Student: The target is a carbohydrate kinase PfkB domain-containing protein from Paracoccaceae.

Target sequence: MEPETVARLAFPCLPHLDTLIINDYEAGALSDLPCVVDGKTDLRACLKAAHLIIARGAMACVTVHSVQGAISVDRDGNVHMKPSVRVPPDQNRGANGAGDAFAAGFLYGWHQGQPIDTCLTWAHASAASCLRDSTASNGVGTISECLGLANAWGWRETAW

Starting minibinder sequence: MRREEIERKAEKLVEILSEVVEEEIERTGDESASVEVERDPSLDGTVAGQIRALGGIFYILPDGKVALSFSPESR

Modelled complex:
């Protein structure tokens, strides 16, 4: 997706959102801070971008996710950082739907009133299960099943 | 939140998104762009409605909260 299209869609809608869930490239598009440099995520830039983006709207939180992990900033200025799941390379069948699965896992927790840290954990677990199956809908089971697999594979040791 | 209020939020978003889509069509010449609405996805108890436009996915939750995420391959 082109950065200008992301911005043209998102900016008119920001006052109407309760939460925003975006990747590192989209965070760059909405903040004008490059969050990916030479194909590698700049996690400090992602954090700064999340702060800039939440200030432009009325969202309760803004979440930026990447291969290494995710960062959420809320309206009170609290920052939540969680590493992604360590998916074995031989289990990774493709990235189709991983972003959608991340959002689904996050919103499942958020709808239930779970703390943001839990929402991030569930989002990562959902996304990791999706990566196992190249057809996005077949790789994601219940959140309980996703968490079991994530805990078995382990979590990255992301440097923040 | 009552269903009428959820539908009113969805209609407001569709109104905004229709303007964005019309401007995008004018800018790109791609007349296939549209706003797509699913107002009661029967398979998801977490989401009361879903609106797709230009690679964005708007989720309306049963309590009326709205989330935006993006699908890199919506098309």
């Amino acid at each position: 997706m082109e950065p200008e299209t992301v911005a043209r869609l998102a900016f008119p809608c920001l006052p109407h959102l309760d939460t925003l869930i975006i990747n590192d490239y989209e965070a760059g598009a909405l903040s004008d801070l490059p969050c990916v440099v030479d194909g590698k995520t700049d996690l400090r830039a992602c954090l700064k971008a999340a702060h800039l983006i939440i200030a432009r709207g009325a969202m309760a939180c803004v979440t930026v996710h990447s291969v290494q992990g995710a960062i959420s900033v809320d309206r009170d200025g609290n920052v939540h950082m969680k590493p992604s799941v360590r998916v074995p390379p031989d289990q990774n069948r493709g990235a189709n739907g991983a972003g959608d699965a991340f959002a689904a896992g996050f919103l499942y927790g958020w709808h239930q009133g779970q703390p943001i840290d839990t929402c991030l954990t569930w989002a990562h677990a959902s996304a990791a299960s999706c990566l196992r199956d190249s057809t996005a809908s077949n790789g994601v089971g219940t959140i309980s099943e996703c968490l079991g697999l994530a805990n078995a594979w382990g979590w990255r040791e992301t440097a923040w | 939140m009552r269903r009428e209020e959820i539908e009113r939020k969805a209609e407001k978003l569709v109104e905004i998104l229709s303007e964005v889509v019309e401007e995008e069509i004018e800018r790109t010449g791609d007349e296939s762009a549209s706003v797509e609405v699913e107002r009661d996805p029967s398979l998801d108890g977490t989401v009361a409605g879903q609106i797709r436009a230009l690679g964005g996915i708007f989720y309306i939750l049963p309590d009326g909260k709205v989330a935006l995420s993006f699908s890199p391959e919506s098309r």

All structures and binding effects here are computational predictions, not experimental measurements.

In the first trial, after L68Y+F70W, is the binder predicted to bind more or less avidly?

Tutor: Much less avidly, it seems. Both positions lie on the binder's fourth strand, which pairs with a target strand. Y68 keeps the backbone hydrogen bonds to target T19 and I21 but loses leucine's contact with A10. W70 reaches target P3 but gives up M1, L9 and I22, and the binder shifts. The larger rings may fit poorly, though neither can be blamed individually.

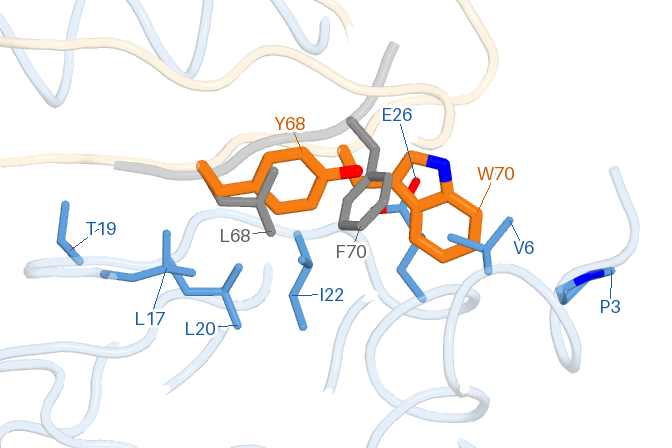
L68Y+F70W near target V6, L17, L20 and I22, with old side chains gray, new ones orange and target residues blue. These views use one predicted model apiece and draw its polar contacts as dashes; only those that persist from model to model count as bonds in the text.

Student: Does L54V+L68M show enhanced predicted affinity over the baseline?

Tutor: No, comparable, so the starting design stays. Flexible, nonpolar M68 keeps target A10, L17 and L20 and adds L9. Loop residue V54 also meets L9, which leucine only grazed, while binder E24 loses its hydrogen bond to target T5.

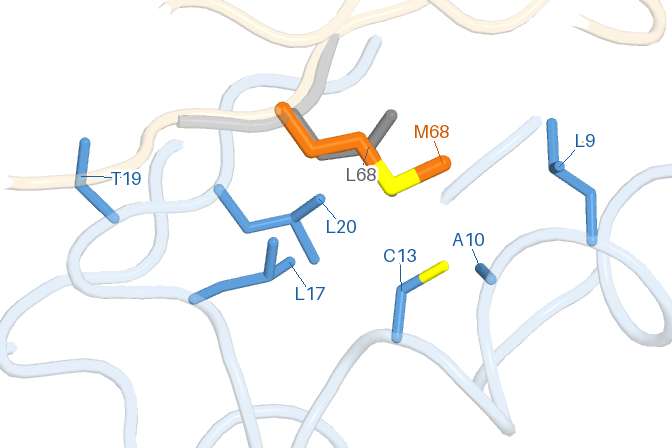
L68M among target L9, A10, L17 and L20.

Student: How would you classify the predicted effect of V20T+A67W on affinity?

Tutor: Strongly detrimental, with no reliable bound arrangement. V20, on the binder's first helix, lay against target L9 and P12, and A67 against target L107. Threonine brings a hydroxyl to a greasy contact and tryptophan may crowd the paired strands; either could be responsible.

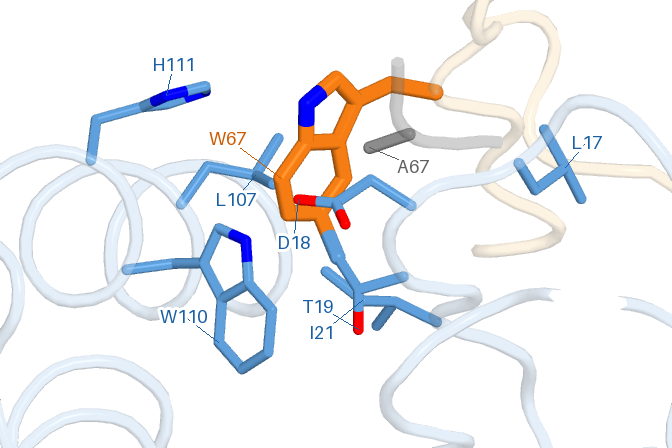
A67W near target T19, I21, L107 and W110.

Student: Is V66A a predicted upgrade or downgrade?

Tutor: A large downgrade: the binder no longer docks convincingly. On the fourth strand, V66 touched target L17 and hydrogen-bonded through its backbone to D18 and T19. Alanine can make those bonds too, so I infer that valine's bulk and preference for strands help hold the pairing.

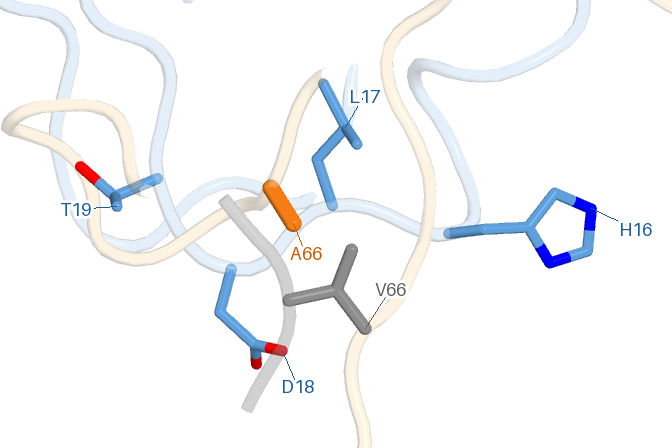
V66A laid onto the baseline's pose, beside target H16, L17, D18 and T19.

Student: Should L68D bind more tightly or more loosely than the baseline?

Tutor: Far more loosely, by prediction. D68 retains the backbone bonds and target L17 and L20, but loses A10. Burying a short, charged side chain among nonpolar ones probably costs more than the strand pairing can repay.

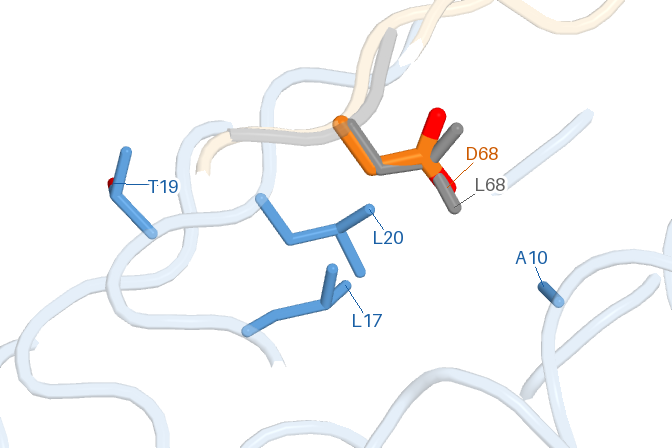
L68D near target A10, L17, T19 and L20.

Student: After T46L+L68E, is modelled binding more or less avid?

Tutor: Less avid. E68 also loses target A10 and brings charge to that nonpolar patch. In a binder loop, L46 keeps threonine's contacts with target L107 and Y108 but drops H111. The decline is smaller than with L68D, though the paired substitutions obscure why.

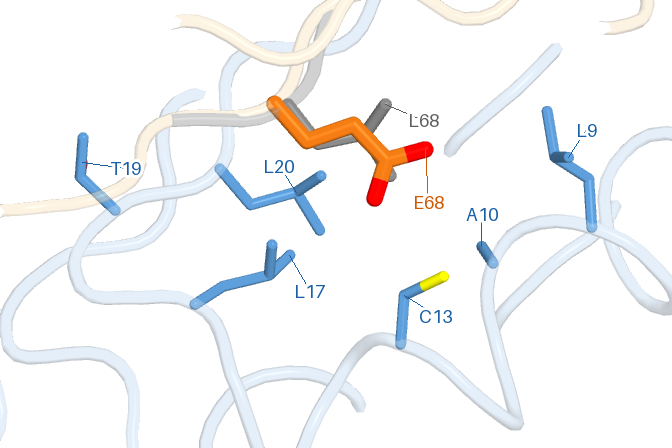
L68E near target L9, A10, L17 and L20.

Student: Does L17H+E24S enhance predicted affinity?

Tutor: No, it is greatly diminished, and no dependable complex emerges. On the first helix, binder L17 only brushed target L9 and C13, while E24 hydrogen-bonded to target T5 and formed a salt bridge with R8. Serine cannot replace that charge pairing, and histidine may disturb the helix's packing. Their shares are unknown.

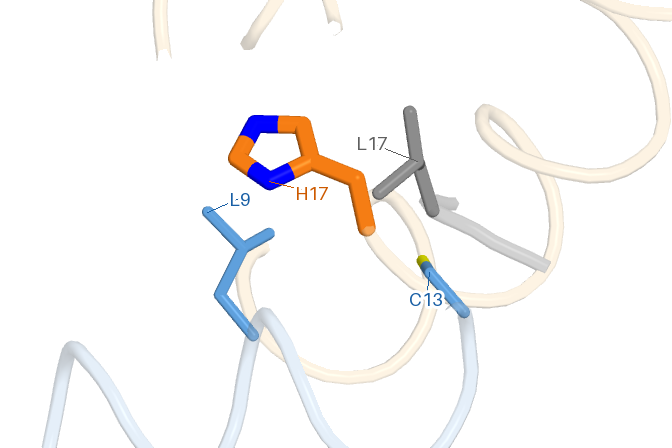
L17H laid onto the baseline's pose, near target L9 and C13.

Student: Is the computed effect of K65R enhancing, neutral or detrimental?

Tutor: Enhancing, and this becomes the baseline. On the fourth strand, R65 keeps lysine's contacts with target D18 and W110 and adds a hydrogen bond to the W110 backbone, plausibly thanks to its longer reach and broad guanidinium group. Elsewhere, binder K9 gains a salt bridge with target D18 and binder S71 a hydrogen bond to target D100, so the benefit may be distributed.

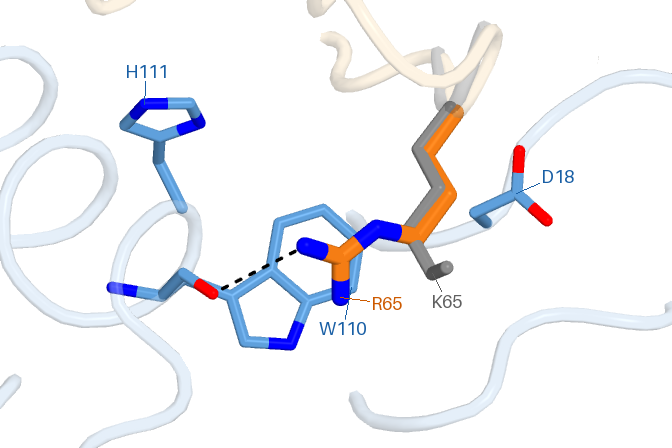
K65R beside target D18, W110 and H111.

Student: Is F58I+L68F an expected upgrade or downgrade?

Tutor: Neither, a sideways move, so it is not kept. F68 holds target A10, L17 and L20 and adds L9 and C13. On the third strand, I58 loses phenylalanine's contact with target L17 and scarcely reaches C13. One ring may be filling space the other vacates.

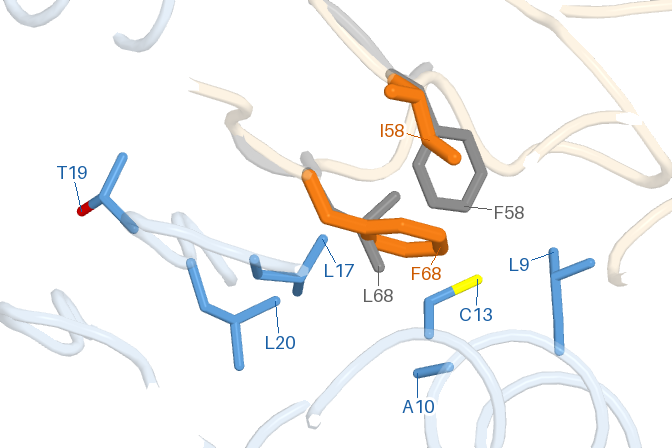
F58I+L68F around target L9, A10, C13, L17 and L20.

Student: Is Y59R+P62R predicted to bind more tightly or more loosely?

Tutor: More tightly, and both join K65R in the baseline. The substituted residues' contacts don't explain it: R59, on the third strand, keeps target L107 but loses A103, and loop residue R62 withdraws almost entirely from target H111. Binder D44, L54 and D63 now meet target Y108, L9 and H111 respectively, while the K9 salt bridge disappears. The interface may settle better overall, but neither arginine can be credited alone.

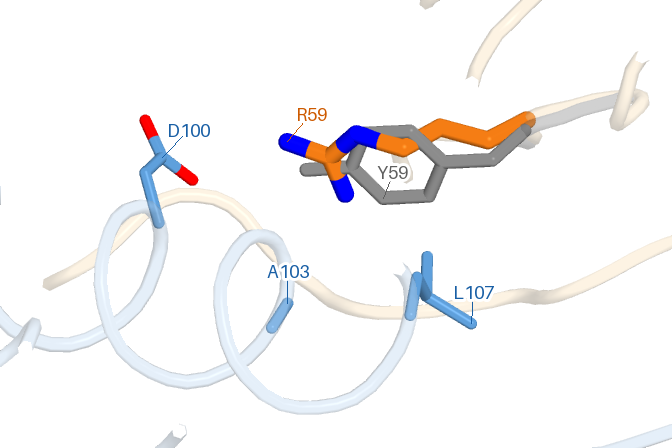
Y59R near target D100, A103 and L107.

Student: After G56L, is predicted binding more or less avid?

Tutor: Apparently neither, so the baseline stands. On the third strand, leucine rests against target L9, which glycine hardly reached. However, the binder's first helix loses contacts with target L9, P12 and H16, perhaps cancelling the gain.

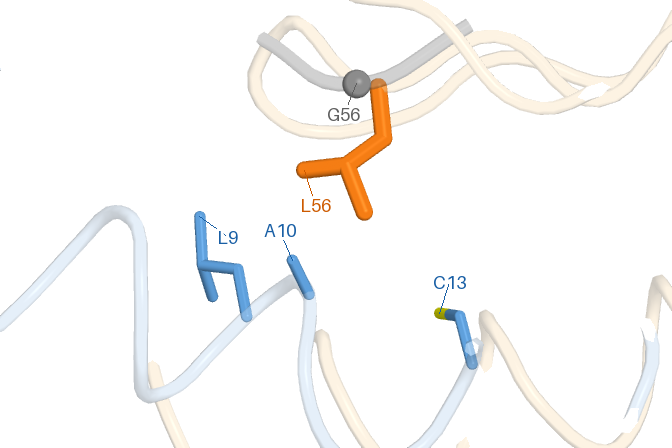
G56L near target L9, A10 and C13.

Student: Does T46I show enhanced computed affinity?

Tutor: No, it is sharply diminished, with no trustworthy docking. In the baseline, T46 touches target H111. Isoleucine is larger and lacks the hydroxyl, which may upset this loop. The earlier variant with leucine here also declined but still docked, so size alone doesn't explain the severity.

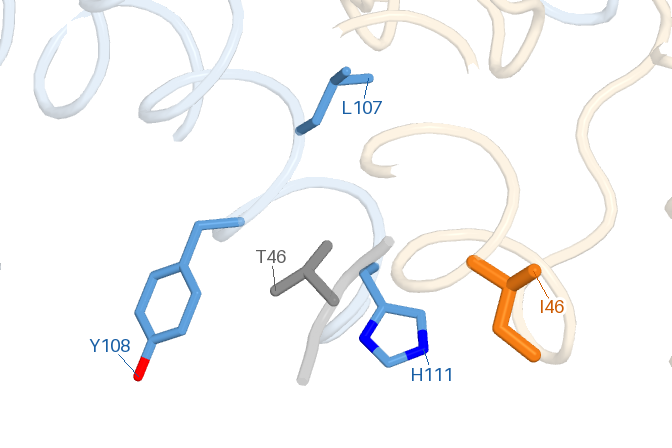
T46I laid onto the baseline's pose, near target L107, Y108 and H111.

Student: How would you classify the predicted effect of I57G+L68R?

Tutor: Strongly detrimental. R68 forms a salt bridge with target E26 but loses A10, and binder F58 and F70 lose target L9 and V6 respectively. G57 gives up a marginal contact with target D100 and may loosen the third strand. The new charge pair seems unable to offset poorer nonpolar packing.

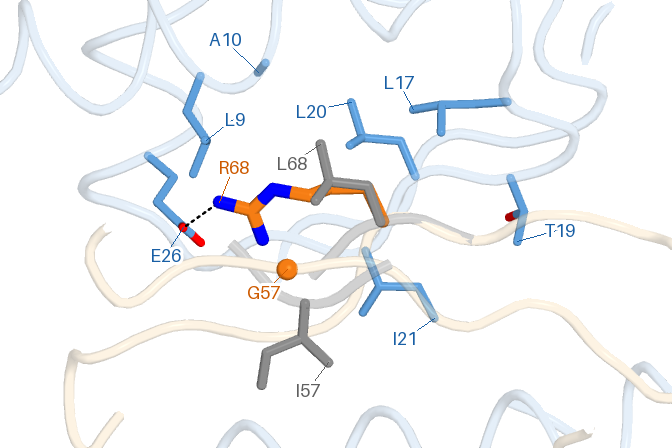
I57G+L68R near target A10, L17, L20 and E26.

Student: Is A53W a predicted upgrade or downgrade?

Tutor: A large downgrade. From the second strand, tryptophan presses on target L9, which alanine only skimmed. Yet binder L17 loses that same L9, and binder E24 loses its hydrogen bond to target T5. The ring may be nudging the first helix aside.

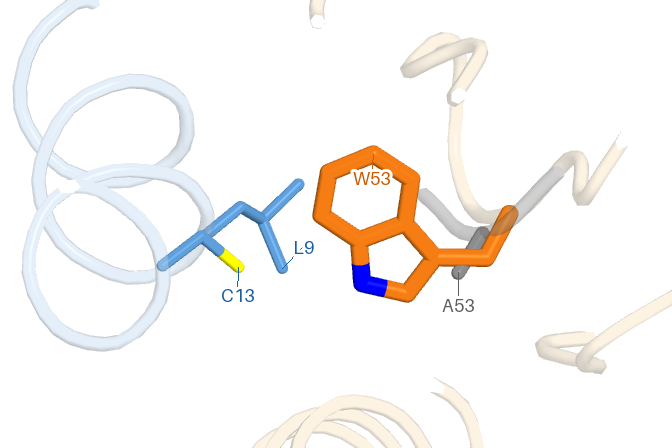
A53W near target L9 and C13.

Student: Should I57L+R65Q bind more tightly or more loosely?

Tutor: Neither; it is predicted to bind about as well and is not kept. L57, like isoleucine, hardly engages target D100. Q65 keeps target D18 and W110 and hydrogen-bonds to W110, though no longer to its backbone. That suggests hydrogen bonding matters more here than positive charge.

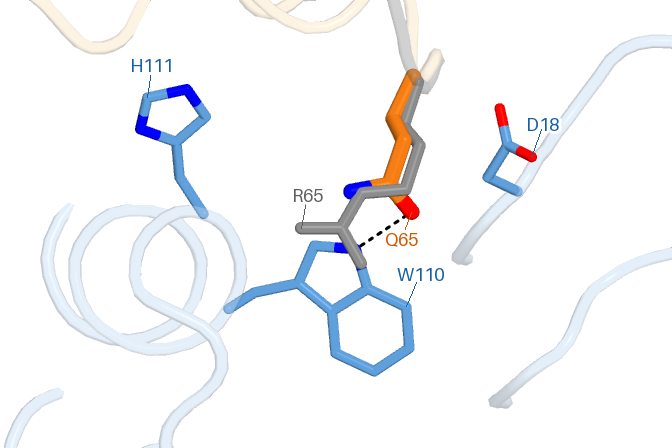
R65Q beside target D18, W110 and H111.

Student: After D44Y+L68R, is modelled binding more or less avid?

Tutor: Much less avid. Loop residue Y44 keeps target Y108 and adds A104. R68 again loses target A10, this time without a salt bridge, and binder F70 loses target M1 and L9. Given the other charged residues tried at 68, I suspect arginine, although the tyrosine's effect is not isolated.

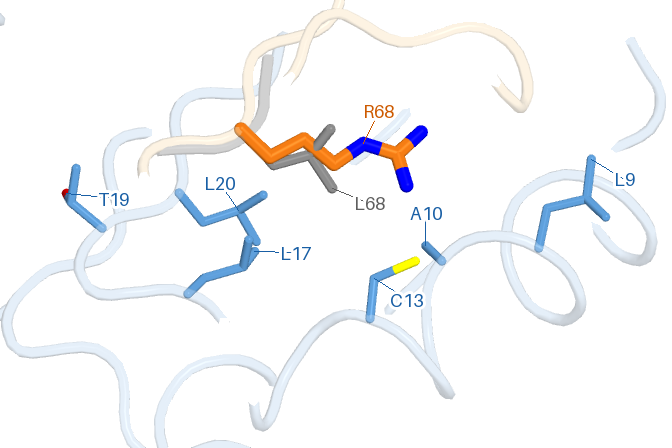
L68R near target L9, A10, L17 and L20.

Student: Which design is best overall?

Tutor: The one carrying Y59R+P62R+K65R, which has a confidently modelled interface and is predicted to bind better than the start.

Final sequence: MRREEIERKAEKLVEILSEVVEEEIERTGDESASVEVERDPSLDGTVAGQIRALGGIFRILRDGRVALSFSPESR

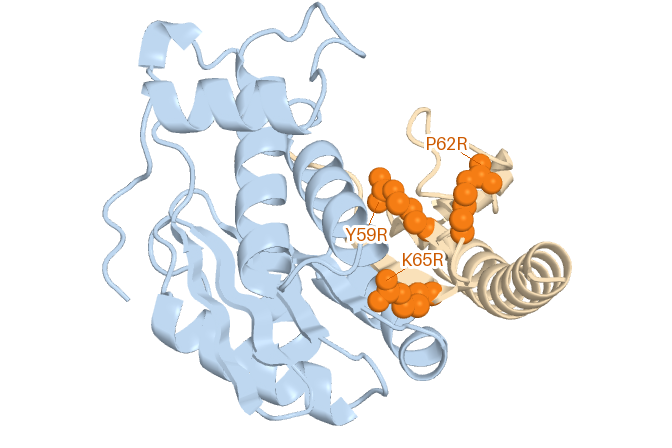
The final complex, with the target pale blue, the binder pale orange and the side chains changed from the start as orange spheres.

Student: What does this target want from a binder?

Tutor: The predictions favor a binder strand paired with target D18, T19 and I21, supported by nonpolar side chains: valine at 66, leucine at 68 and phenylalanine at 70. Position 68 faces target A10, L17 and L20. Variants with methionine or phenylalanine there hold level, whereas all those with a charged residue or tyrosine lose A10 and fare worse.

Binder F58 and the first helix cover the nonpolar surface around target L9, P12 and C13. Near target W110, the predictions favor a long hydrogen-bonding side chain at 65, such as arginine or possibly glutamine. Toward target L107 and H111, they favor keeping A67 and T46, with arginines at 59 and 62 supported only as a pair.

They disfavor alanine at 66, charge at 68, isoleucine at 46 and tryptophan at 53. Added bulk deserves caution, since a new contact often displaces an existing one.